# Variants of an antibody Fv against archaeal elongation factor 1-beta

The starting design is an antibody Fv that sits across an acidic loop, the helix that follows it and a nearby strand of archaeal elongation factor 1-beta. All structures and binding effects here are computed rather than measured, and may be mistaken.

Target: MATAGIQFKIMPEGIDTDLETLKSEIKTKIESFESGVFNEAKEEPIAFGLKALIVTIALSEDEESDAVEKALSEIEGVSSVELIDYRRVVG

Starting design: VH: QVQLVQSGAEVKKPGASVKVSCKASGYTFINYYMHWVRQAPGQGLEWMGRIDPEDGDTKYAPRLQDRVTMTRDTSTSTVYMELSSLRSEDTAVYYCARSENRYTIDYWGQGTTVTVSS VL: DVVMTQSPLSLPVTLGQPASISCKSSQSLLDDKGRTTLHWFQQRPGQSPRRLIYKVSYRTFGVPDRFSGSGSGTDFTLKISRVEAEDVGVYYCMQSSPDSSTFGQGTRLEIK

Predicted complex (target, then binder):
């Protein structure tokens, strides 16, 4: 079964959003998908104290990145979700 | 932002060939399949085939297999569809369309009108 | 080849009323992994198609929740709970297989 590595850029609603709580909720949401594997979430400074989360996951080709993007966008404290990288791992 | 920008309209005579291009941007070109779908005037959609830009592997609709060739240029992130031995019934809008996997088209180009007339 | 048959082919609807479009396949679309690769596309007048629903019932991100898909085996349905003016267009179902894909003939939705 082929696997894809995926990166999302997640913008929190504001500079006072609790990023550690957000990372935990993101991990839980990713792992709720049958093939979802949470690899890491890194903070990326944007401006004026605002930080994005760069989230790296793995997902089987049988599950759609669209569904994950939608689920992440529904997490409280998330302003936006952008898929920034999708890589097929040879299956 | 994902963008699929296709080449301009073509007018051809029966028996000629046409080559339509589709330039991709806003994503990693070789990680997505590219399909071609056409739509004759007033008609529905007809799948023509797909190419995997990573290795150039293709699958073509059986009705068109003898006349269609799909290629890609990874250095310009561009796919091409060439249809030979044109007939008037090949008059259509030709779309490129992307998919993450073999199953699910998610984004479409703007379409290229090809008119075949004598 | 898998033949996809849509009904009705023309669907006039009063604004705010529900709409339902049927798509039937000539053979079961259920694969050996339990997947059903049946999708719905909308083509507004003068525009390229866009994906509404994939794998029977999954709504594409950004598509309003008044659109829903259902079905199994050979019988599938797209529903619009309350038709809006922007919903005018042609709706296509599509089956996907590793060898080929085929579309239904399309259902033209119009406001009457």
């Amino acid at each position: 079964m082929a696997t894809a590595g995926i990166q999302f850029k997640i913008m929190p609603e504001g500079i006072d959003t609790d990023l550690e709580t957000l990372k935990s909720e993101i991990k839980t949401k990713i792992e709720s998908f049958e093939s979802g594997v949470f690899n890491e979430a890194k903070e990326e400074p944007i401006a004026f104290g605002l930080k994005a989360l760069i989230v790296t996951i793995a997902l089987s080709e049988d599950e759609e990145s669209d569904a994950v993007e939608k689920a992440l966008s529904e997490i409280e404290g998330v302003s936006s979700v952008e898929l920034i990288d999708y890589r097929r791992v040879v299956g | 932002q994902v963008q699929l920008v296709q080449s301009g309209a073509e007018v051809k005579k029966p028996g000629a060939s046409v080559k339509v291009s589709c330039k991709a941007s806003g994503y990693t070109f070789i990680n997505y399949y590219m399909h071609w779908v056409r739509q004759a005037p007033g008609q529905g959609l007809e799948w023509m085939g797909r190419i995997d830009p990573e290795d150039g592997d293709t699958k073509y609709a059986p009705r068109l297999q003898d006349r269609v060739t799909m290629t890609r240029d990874t250095s310009t992130s561009t796919v091409y569809m060439e249809l030979s031995s044109l007939r008037s019934e090949d008059t259509a809008v030709y779309y490129c369309a992307r998919s993450e996997n073999r199953y699910t088209i998610d984004y479409w180009g703007q379409g290229t009108t090809v008119t075949v007339s004598s | 080849d898998v033949v996809m048959t849509q009904s009705p082919l023309s669907l006039p609807v009063t604004l705010g009323q529900p709409a339902s479009i049927s798509c039937k396949s000539s053979q079961s679309l259920l694969d050996d992994k339990g997947r059903t690769t049946l999708h719905w596309f909308q083509q507004r007048p003068g525009q390229s198609p866009r994906r509404l629903i994939y794998k029977v019932s999954y709504r594409t991100f950004g598509v309003p929740d008044r659109f829903s898909g259902s079905g199994s085996g050979t019988d599938f349905t797209l529903k619009i709970s309350r038709v809006e003016a922007e919903d005018v267009g042609v709706y296509y179902c599509m089956q996907s297989s590793p060898d080929s894909s085929t579309f239904g003939q399309g259902t033209r939705l119009e406001i009457k």

Numbering runs sequentially along each chain and follows no antibody scheme. VH covers the strand, with CDR-H1 against target Tyr86 and Arg87, and VH Asp52 and Glu54 forming salt bridges with target Arg88. CDR-H3 reaches target Glu61, Glu64 and Ser65. VL meets the loop at target Asp62 and Glu64 and continues along the helix from Asp66 to Ser73. Each candidate is made from the best design so far and compared with it.

1. VL F61S makes predicted affinity fall sharply. In CDR-L2, VL Phe61 rests against Glu69, Lys70 and Ser73 of the target helix, while its backbone hydrogen-bonds to target Asp66. The serine variant has no reliable pose, probably because so small a side chain cannot cover the surface that the ring does.

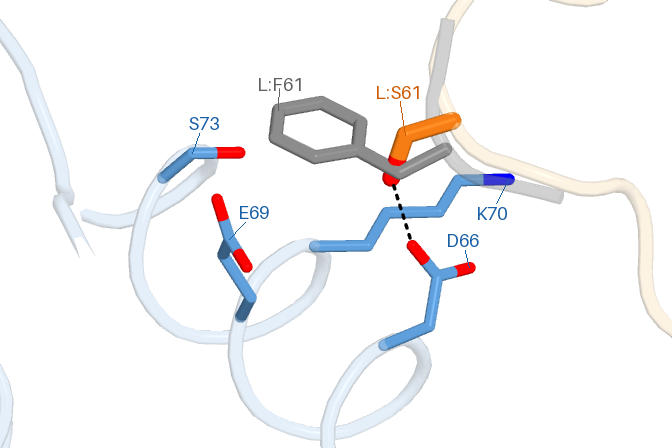
VL F61S is shown with the old side chain in gray, the new one in orange, and target Asp66, Glu69, Lys70 and Ser73 in blue. Throughout, dashed lines are the polar contacts of just the one model drawn; the description keeps to bonds found in a majority of the models.

2. VH Y32F gives a much poorer predicted binder. VH Tyr32, in CDR-H1, lies against target Tyr86. Phenylalanine keeps the ring, yet the Fv can no longer be placed with confidence. This suggests that the hydroxyl matters, though the contacts do not show why.

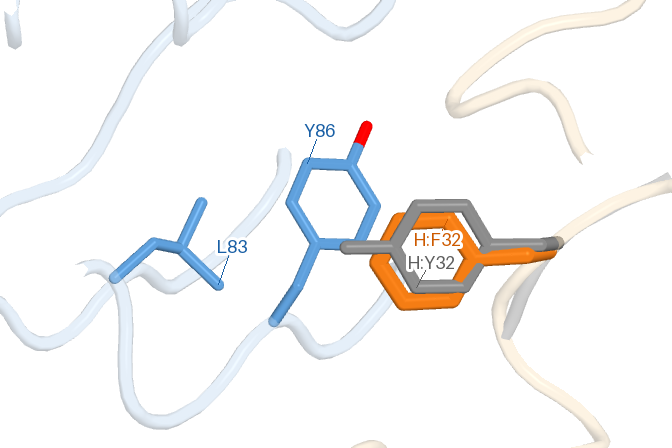
VH Y32F appears beside target Leu83 and Tyr86.

3. With VL Y54D, predicted affinity falls. Although it is a framework residue, VL Tyr54 leans on target Glu64 and Asp66 and hydrogen-bonds to Asp66 and the backbone of Ala67. The variant's pose is uncertain. Aspartate is shorter and brings a negative charge to an acidic patch, which probably repels it.

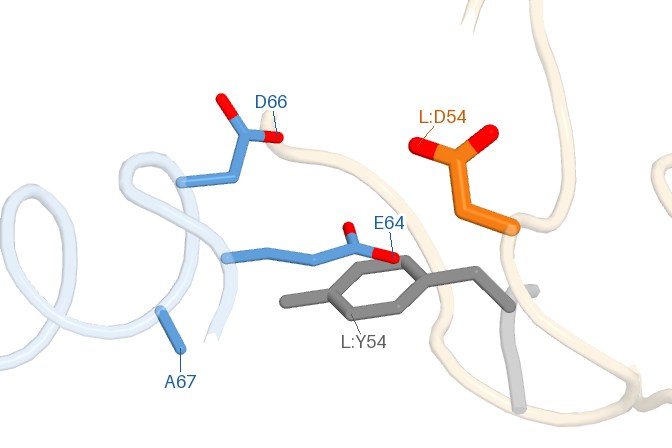
VL Y54D is drawn with target Glu64, Asp66 and Ala67.

4. VL Y54R is also a poorer predicted binder than the starting design. A positive charge might seem to suit target Glu64 and Asp66, but no dependable arrangement replaces the tyrosine's contacts. Since both charges lose, the ring's shape and hydroxyl appear to count for more than charge here.

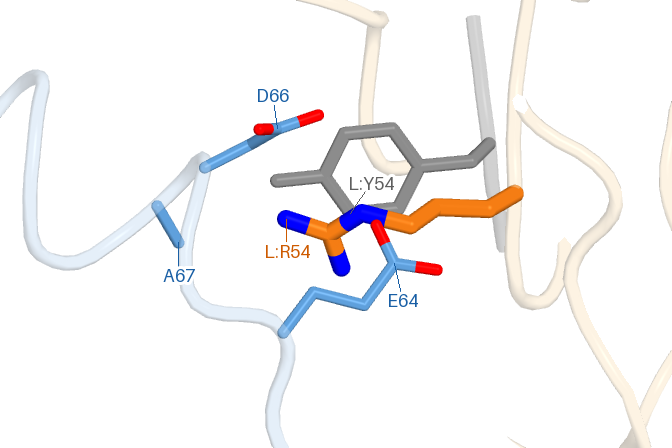
Target Glu64, Asp66 and Ala67 are shown around VL Y54R.

5. VH E100T brings a large fall in predicted affinity. In CDR-H3, VH Glu100 sits close to the like charge of target Glu64, but it also hydrogen-bonds to the side chain and backbone of target Ser65 and touches Tyr86. Threonine removes the charge but may be too short to reach these partners, and the binding pose is left unresolved.

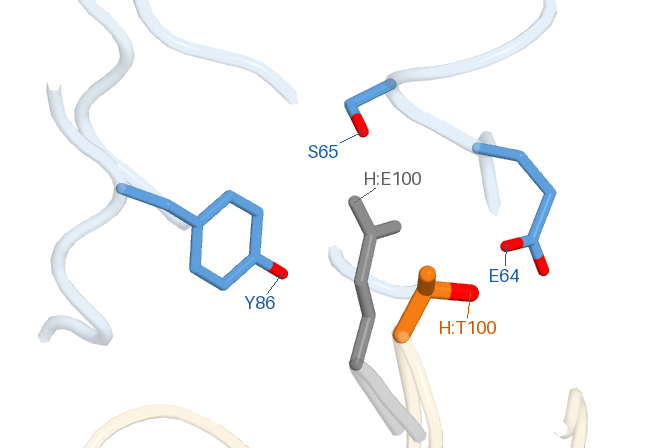
VH E100T is laid onto the earlier design's pose, with target Glu64, Ser65 and Tyr86.

6. The VL T60L candidate is a poorer predicted binder. VL Thr60, in CDR-L2, only grazes target Asp66, and the leucine variant yields no trustworthy complex. So faint a contact does not explain the loss.

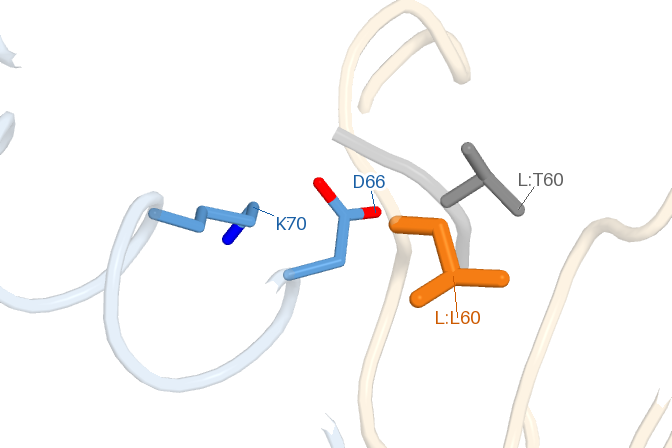
VL T60L is seen near target Asp66 and Lys70.

7. VH E100R lowers predicted affinity greatly. Reversing the charge could in principle create a salt bridge with target Glu64, but no convincing pose emerges. Arginine's side chain donates hydrogen bonds where glutamate's accepts them, so it probably cannot reproduce the hold on target Ser65.

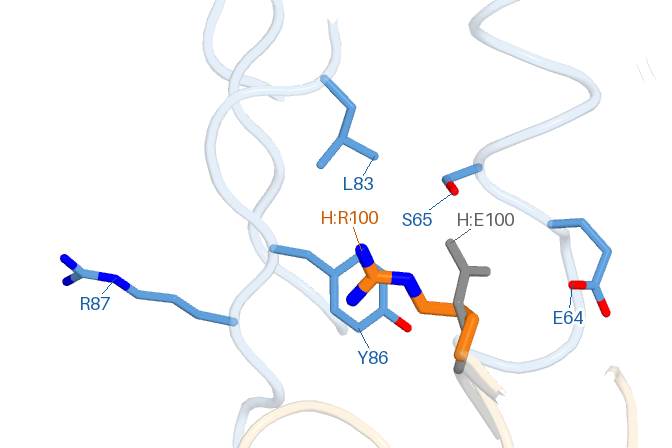
VH E100R is overlaid on the earlier design's pose, among target Glu64, Ser65, Leu83, Tyr86 and Arg87.

8. With VH Y32R, the Fv is a far poorer predicted binder. Arginine can stack on aromatic rings, but the complex is too uncertain to show it taking over the contact with target Tyr86. Together with the phenylalanine result, this points to a need for tyrosine's particular combination of ring and hydroxyl.

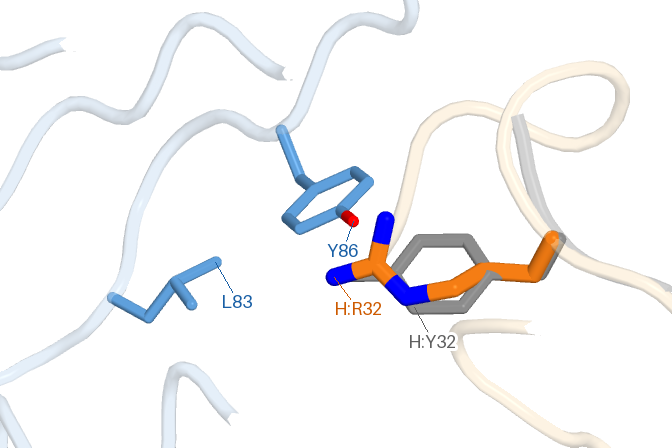
Target Leu83 and Tyr86 are drawn next to VH Y32R.

9. VH E100P sends predicted affinity steeply down. Proline has no side-chain group to bond with target Ser65 and may also distort CDR-H3, and the variant lacks a well-defined pose. The threonine, arginine and proline results suggest that the glutamate's hydrogen bonds outweigh the cost of lying near target Glu64.

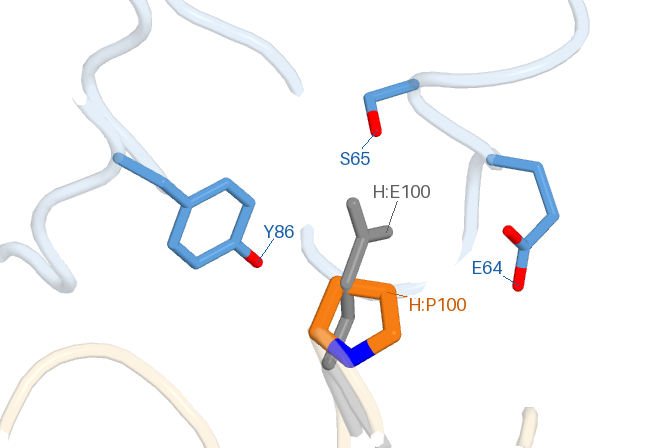
VH E100P is shown with target Glu64, Ser65 and Tyr86.

10. VH T28H leaves predicted affinity essentially unchanged. VH Thr28, in CDR-H1, just brushes target Asp85 and Tyr86, whereas histidine hydrogen-bonds to target Asp85 and Arg87 and rests against the arginine. The added contacts bring no clear gain, perhaps because they merely replace bonds to water. The change is not kept.

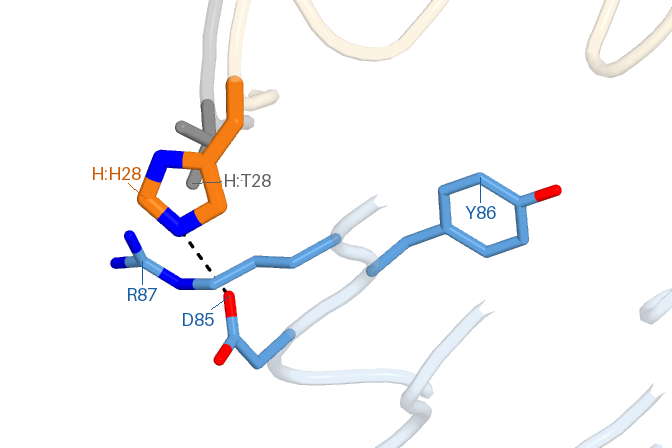
VH T28H appears alongside target Asp85, Tyr86 and Arg87.

11. VH Y32E produces a much poorer predicted binder. Glutamate offers no ring to set against target Tyr86, and the Fv's placement becomes doubtful. Neither charge nor a bare ring stands in for VH Tyr32, which supports the inference that the whole side chain is needed.

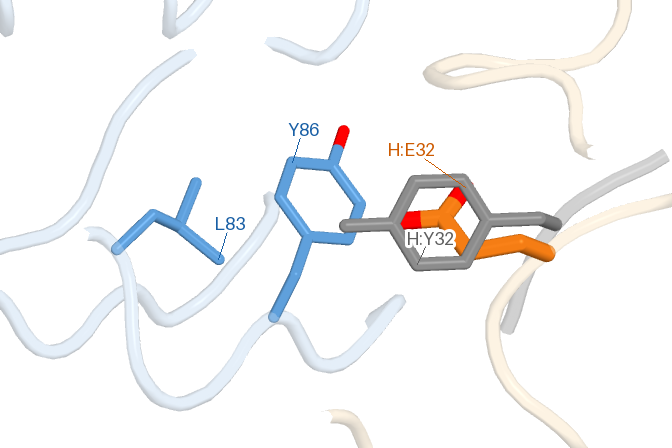
VH Y32E is pictured with target Leu83 and Tyr86.

12. After VH T104K, predicted affinity falls a long way. VH Thr104, in CDR-H3, fits against target Glu64 and hydrogen-bonds to it. Lysine has the complementary charge but gives no reliable pose. It may simply be too long for a space that suits a short polar residue.

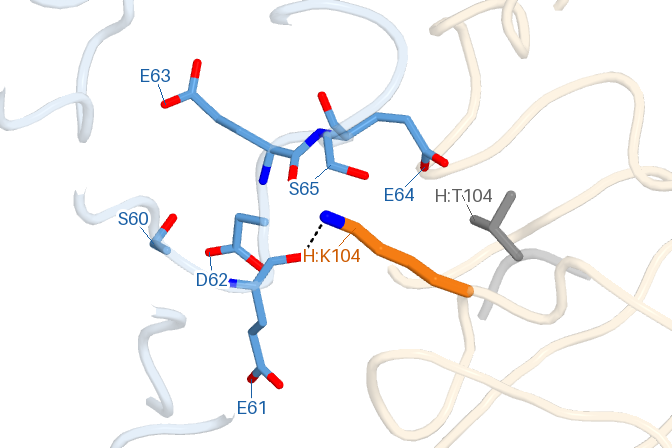
VH T104K is shown with the target stretch from Ser60 to Ser65, including Glu64.

13. VH Y33F makes a poorer predicted binder. VH Tyr33, in CDR-H1, has only marginal contact with target Arg88, yet without its hydroxyl the pose is uncertain. A weak polar interaction with the arginine may be lost, although the contacts are thin evidence for this.

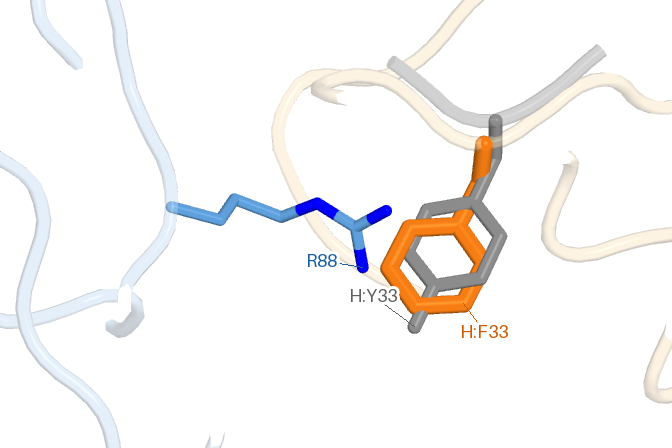
VH Y33F is drawn beside target Arg88.

14. With VH Y33Q, predicted affinity falls heavily. Glutamine keeps a polar tip but gives up the ring near target Arg88, and no firm placement results. The loss is larger than with phenylalanine, so the ring probably has a role of its own, perhaps in supporting the neighbouring loops.

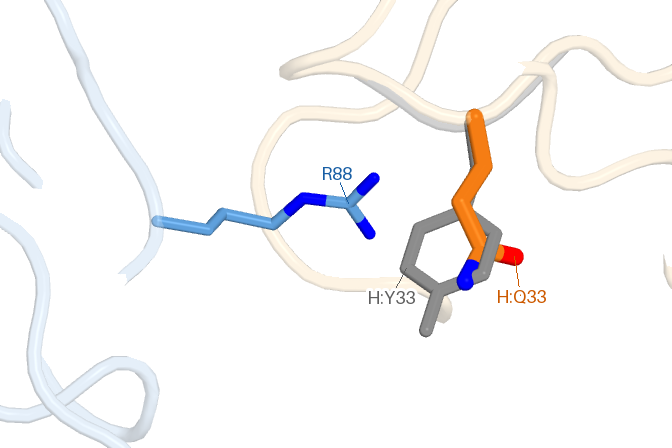
Target Arg88 is shown with VH Y33Q.

15. The VH N101H candidate is a far poorer predicted binder. From CDR-H3, VH Asn101 hydrogen-bonds to target Glu64 and to the backbone of target Glu61. Histidine can form such bonds too, but its bulkier ring presumably cannot match the amide's geometry, and the complex is poorly defined. The starting design remains the best design so far.

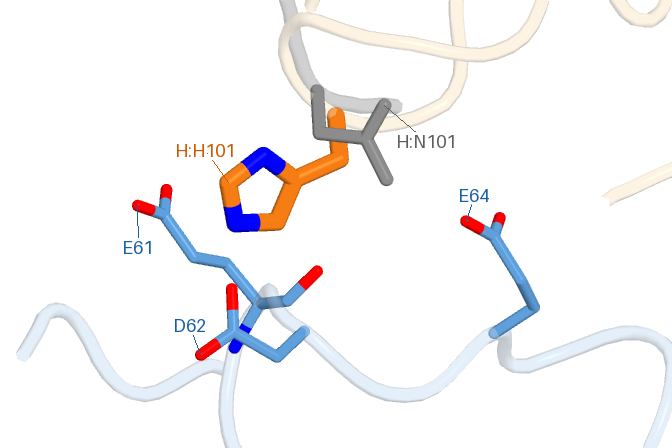
VH N101H is placed on the earlier design's pose, with target Glu61, Asp62 and Glu64.

16. VL T37Y makes predicted affinity rise sharply. VL Thr37, in CDR-L1, has no consistent contact with the target, while tyrosine reaches far enough to hydrogen-bond to target Asp62. VL Lys55 also gains packing and a salt bridge with target Glu64, and VH Glu100 no longer sits close to that like charge. The benefit probably combines the new bond with a better fit around the acidic loop. This candidate becomes the best design so far.

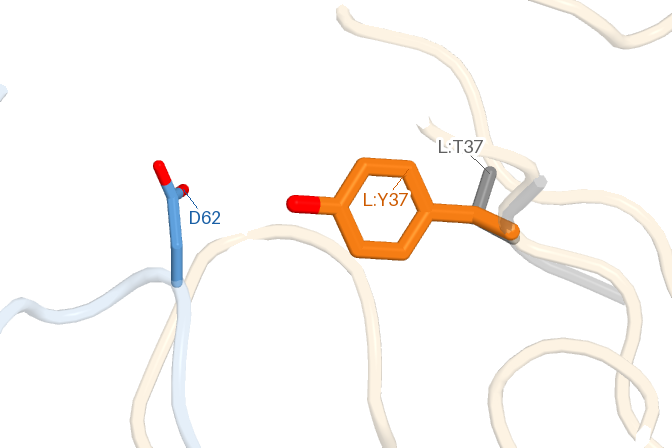
VL T37Y appears with target Asp62.

17. VH N31S, added to VL T37Y, gives a better predicted binder. In the best design so far, VH Asn31 of CDR-H1 lies against target Tyr86 and Arg87 and hydrogen-bonds to the backbones of Tyr86 and Arg88, while its own backbone also bonds to Arg88. Serine keeps all of this except the bond to Tyr86. VH Thr28 gains contact with target Arg87, but VH Tyr33 and the VH Ile30 backbone lose hydrogen bonds to target Arg88, and VL Arg35 loses its packing against target Asp62. The smaller residue may sit more easily against the strand, though the contacts do not clearly explain the gain. The change is carried forward.

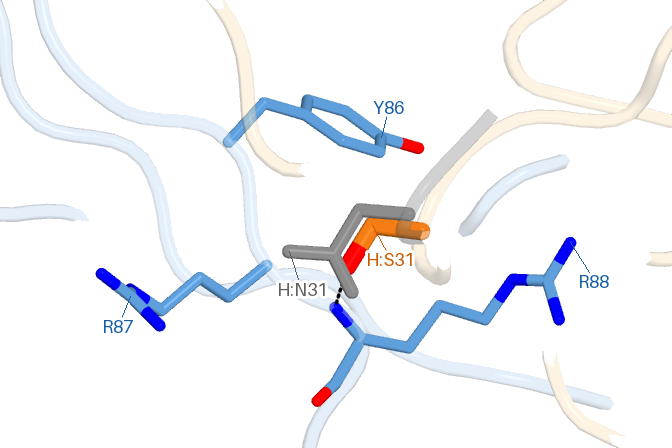
VH N31S is shown against target Tyr86, Arg87 and Arg88.

18. When VL R59Q joins VL T37Y and VH N31S, predicted affinity rises. VL Arg59, in CDR-L2, holds a positive charge near target Lys70, whereas neutral glutamine only skims that lysine and target Asp66. Elsewhere, salt bridges form from VL Lys33 to target Asp62 and from VL Arg35 to target Glu34, and VL Tyr58 settles against target Ala67. Relieving the repulsion plausibly lets VL seat itself better. The change is kept.

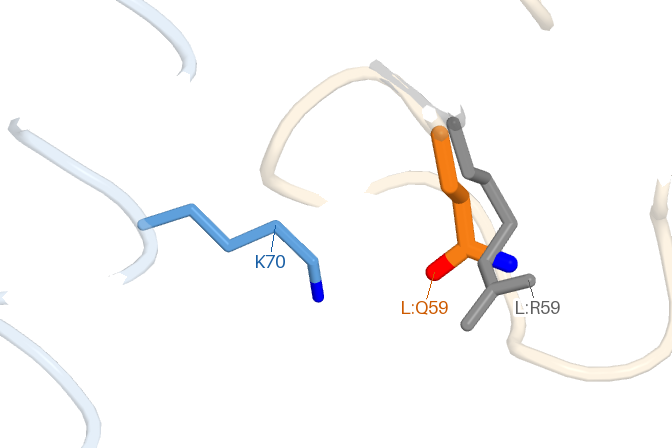
VL R59Q is drawn near target Lys70.

The best design overall carries VL T37Y, VH N31S and VL R59Q. It is a far better predicted binder than the starting design, and its interface is modelled with confidence.

Final design: VH: QVQLVQSGAEVKKPGASVKVSCKASGYTFISYYMHWVRQAPGQGLEWMGRIDPEDGDTKYAPRLQDRVTMTRDTSTSTVYMELSSLRSEDTAVYYCARSENRYTIDYWGQGTTVTVSS VL: DVVMTQSPLSLPVTLGQPASISCKSSQSLLDDKGRTYLHWFQQRPGQSPRRLIYKVSYQTFGVPDRFSGSGSGTDFTLKISRVEAEDVGVYYCMQSSPDSSTFGQGTRLEIK

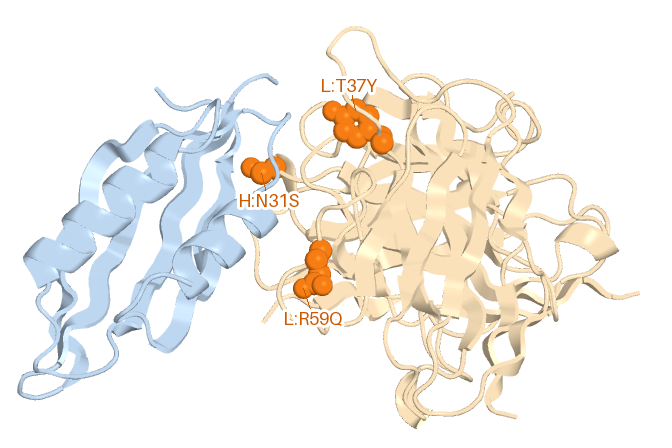
The whole final complex is shown with the target in pale blue, the Fv in pale orange, and the side chains changed by VL T37Y, VH N31S and VL R59Q as orange spheres.

At the target's acidic loop, the predictions favor hydrogen-bond donors of suitable length: a long tyrosine at VL 37 for target Asp62, and the compact VH Asn101 and Thr104 for target Glu64. VL Lys33, Arg35 and Lys55 supply salt bridges around them. VH 100 does best as glutamate, bonding to target Ser65 despite the acidic surroundings.

Along the helix, the predictions favor aromatic cover from VL Tyr54 and Phe61, with threonine retained at VL 60 and neutral glutamine at VL 59 near target Lys70. Along the strand, they favor a small serine at VH 31 and intact tyrosines at VH 32 and 33. The salt bridges from VH Asp52 and Glu54 to target Arg88, and from VL Arg51 to target Asp66, are present in both the starting and final designs, although no candidate tests them.

The changes to avoid, by these predictions, are those that strip a ring or hydroxyl from the interface aromatics, enlarge the short polar residues of CDR-H3, or put a positive charge beside target Lys70. Trading an established hydrogen bond for a complementary charge also fares poorly, as at VL 54, VH 100 and VH 104. Predicted affinity has more to gain where a side chain falls short of the target or faces a like charge without making a useful contact in return.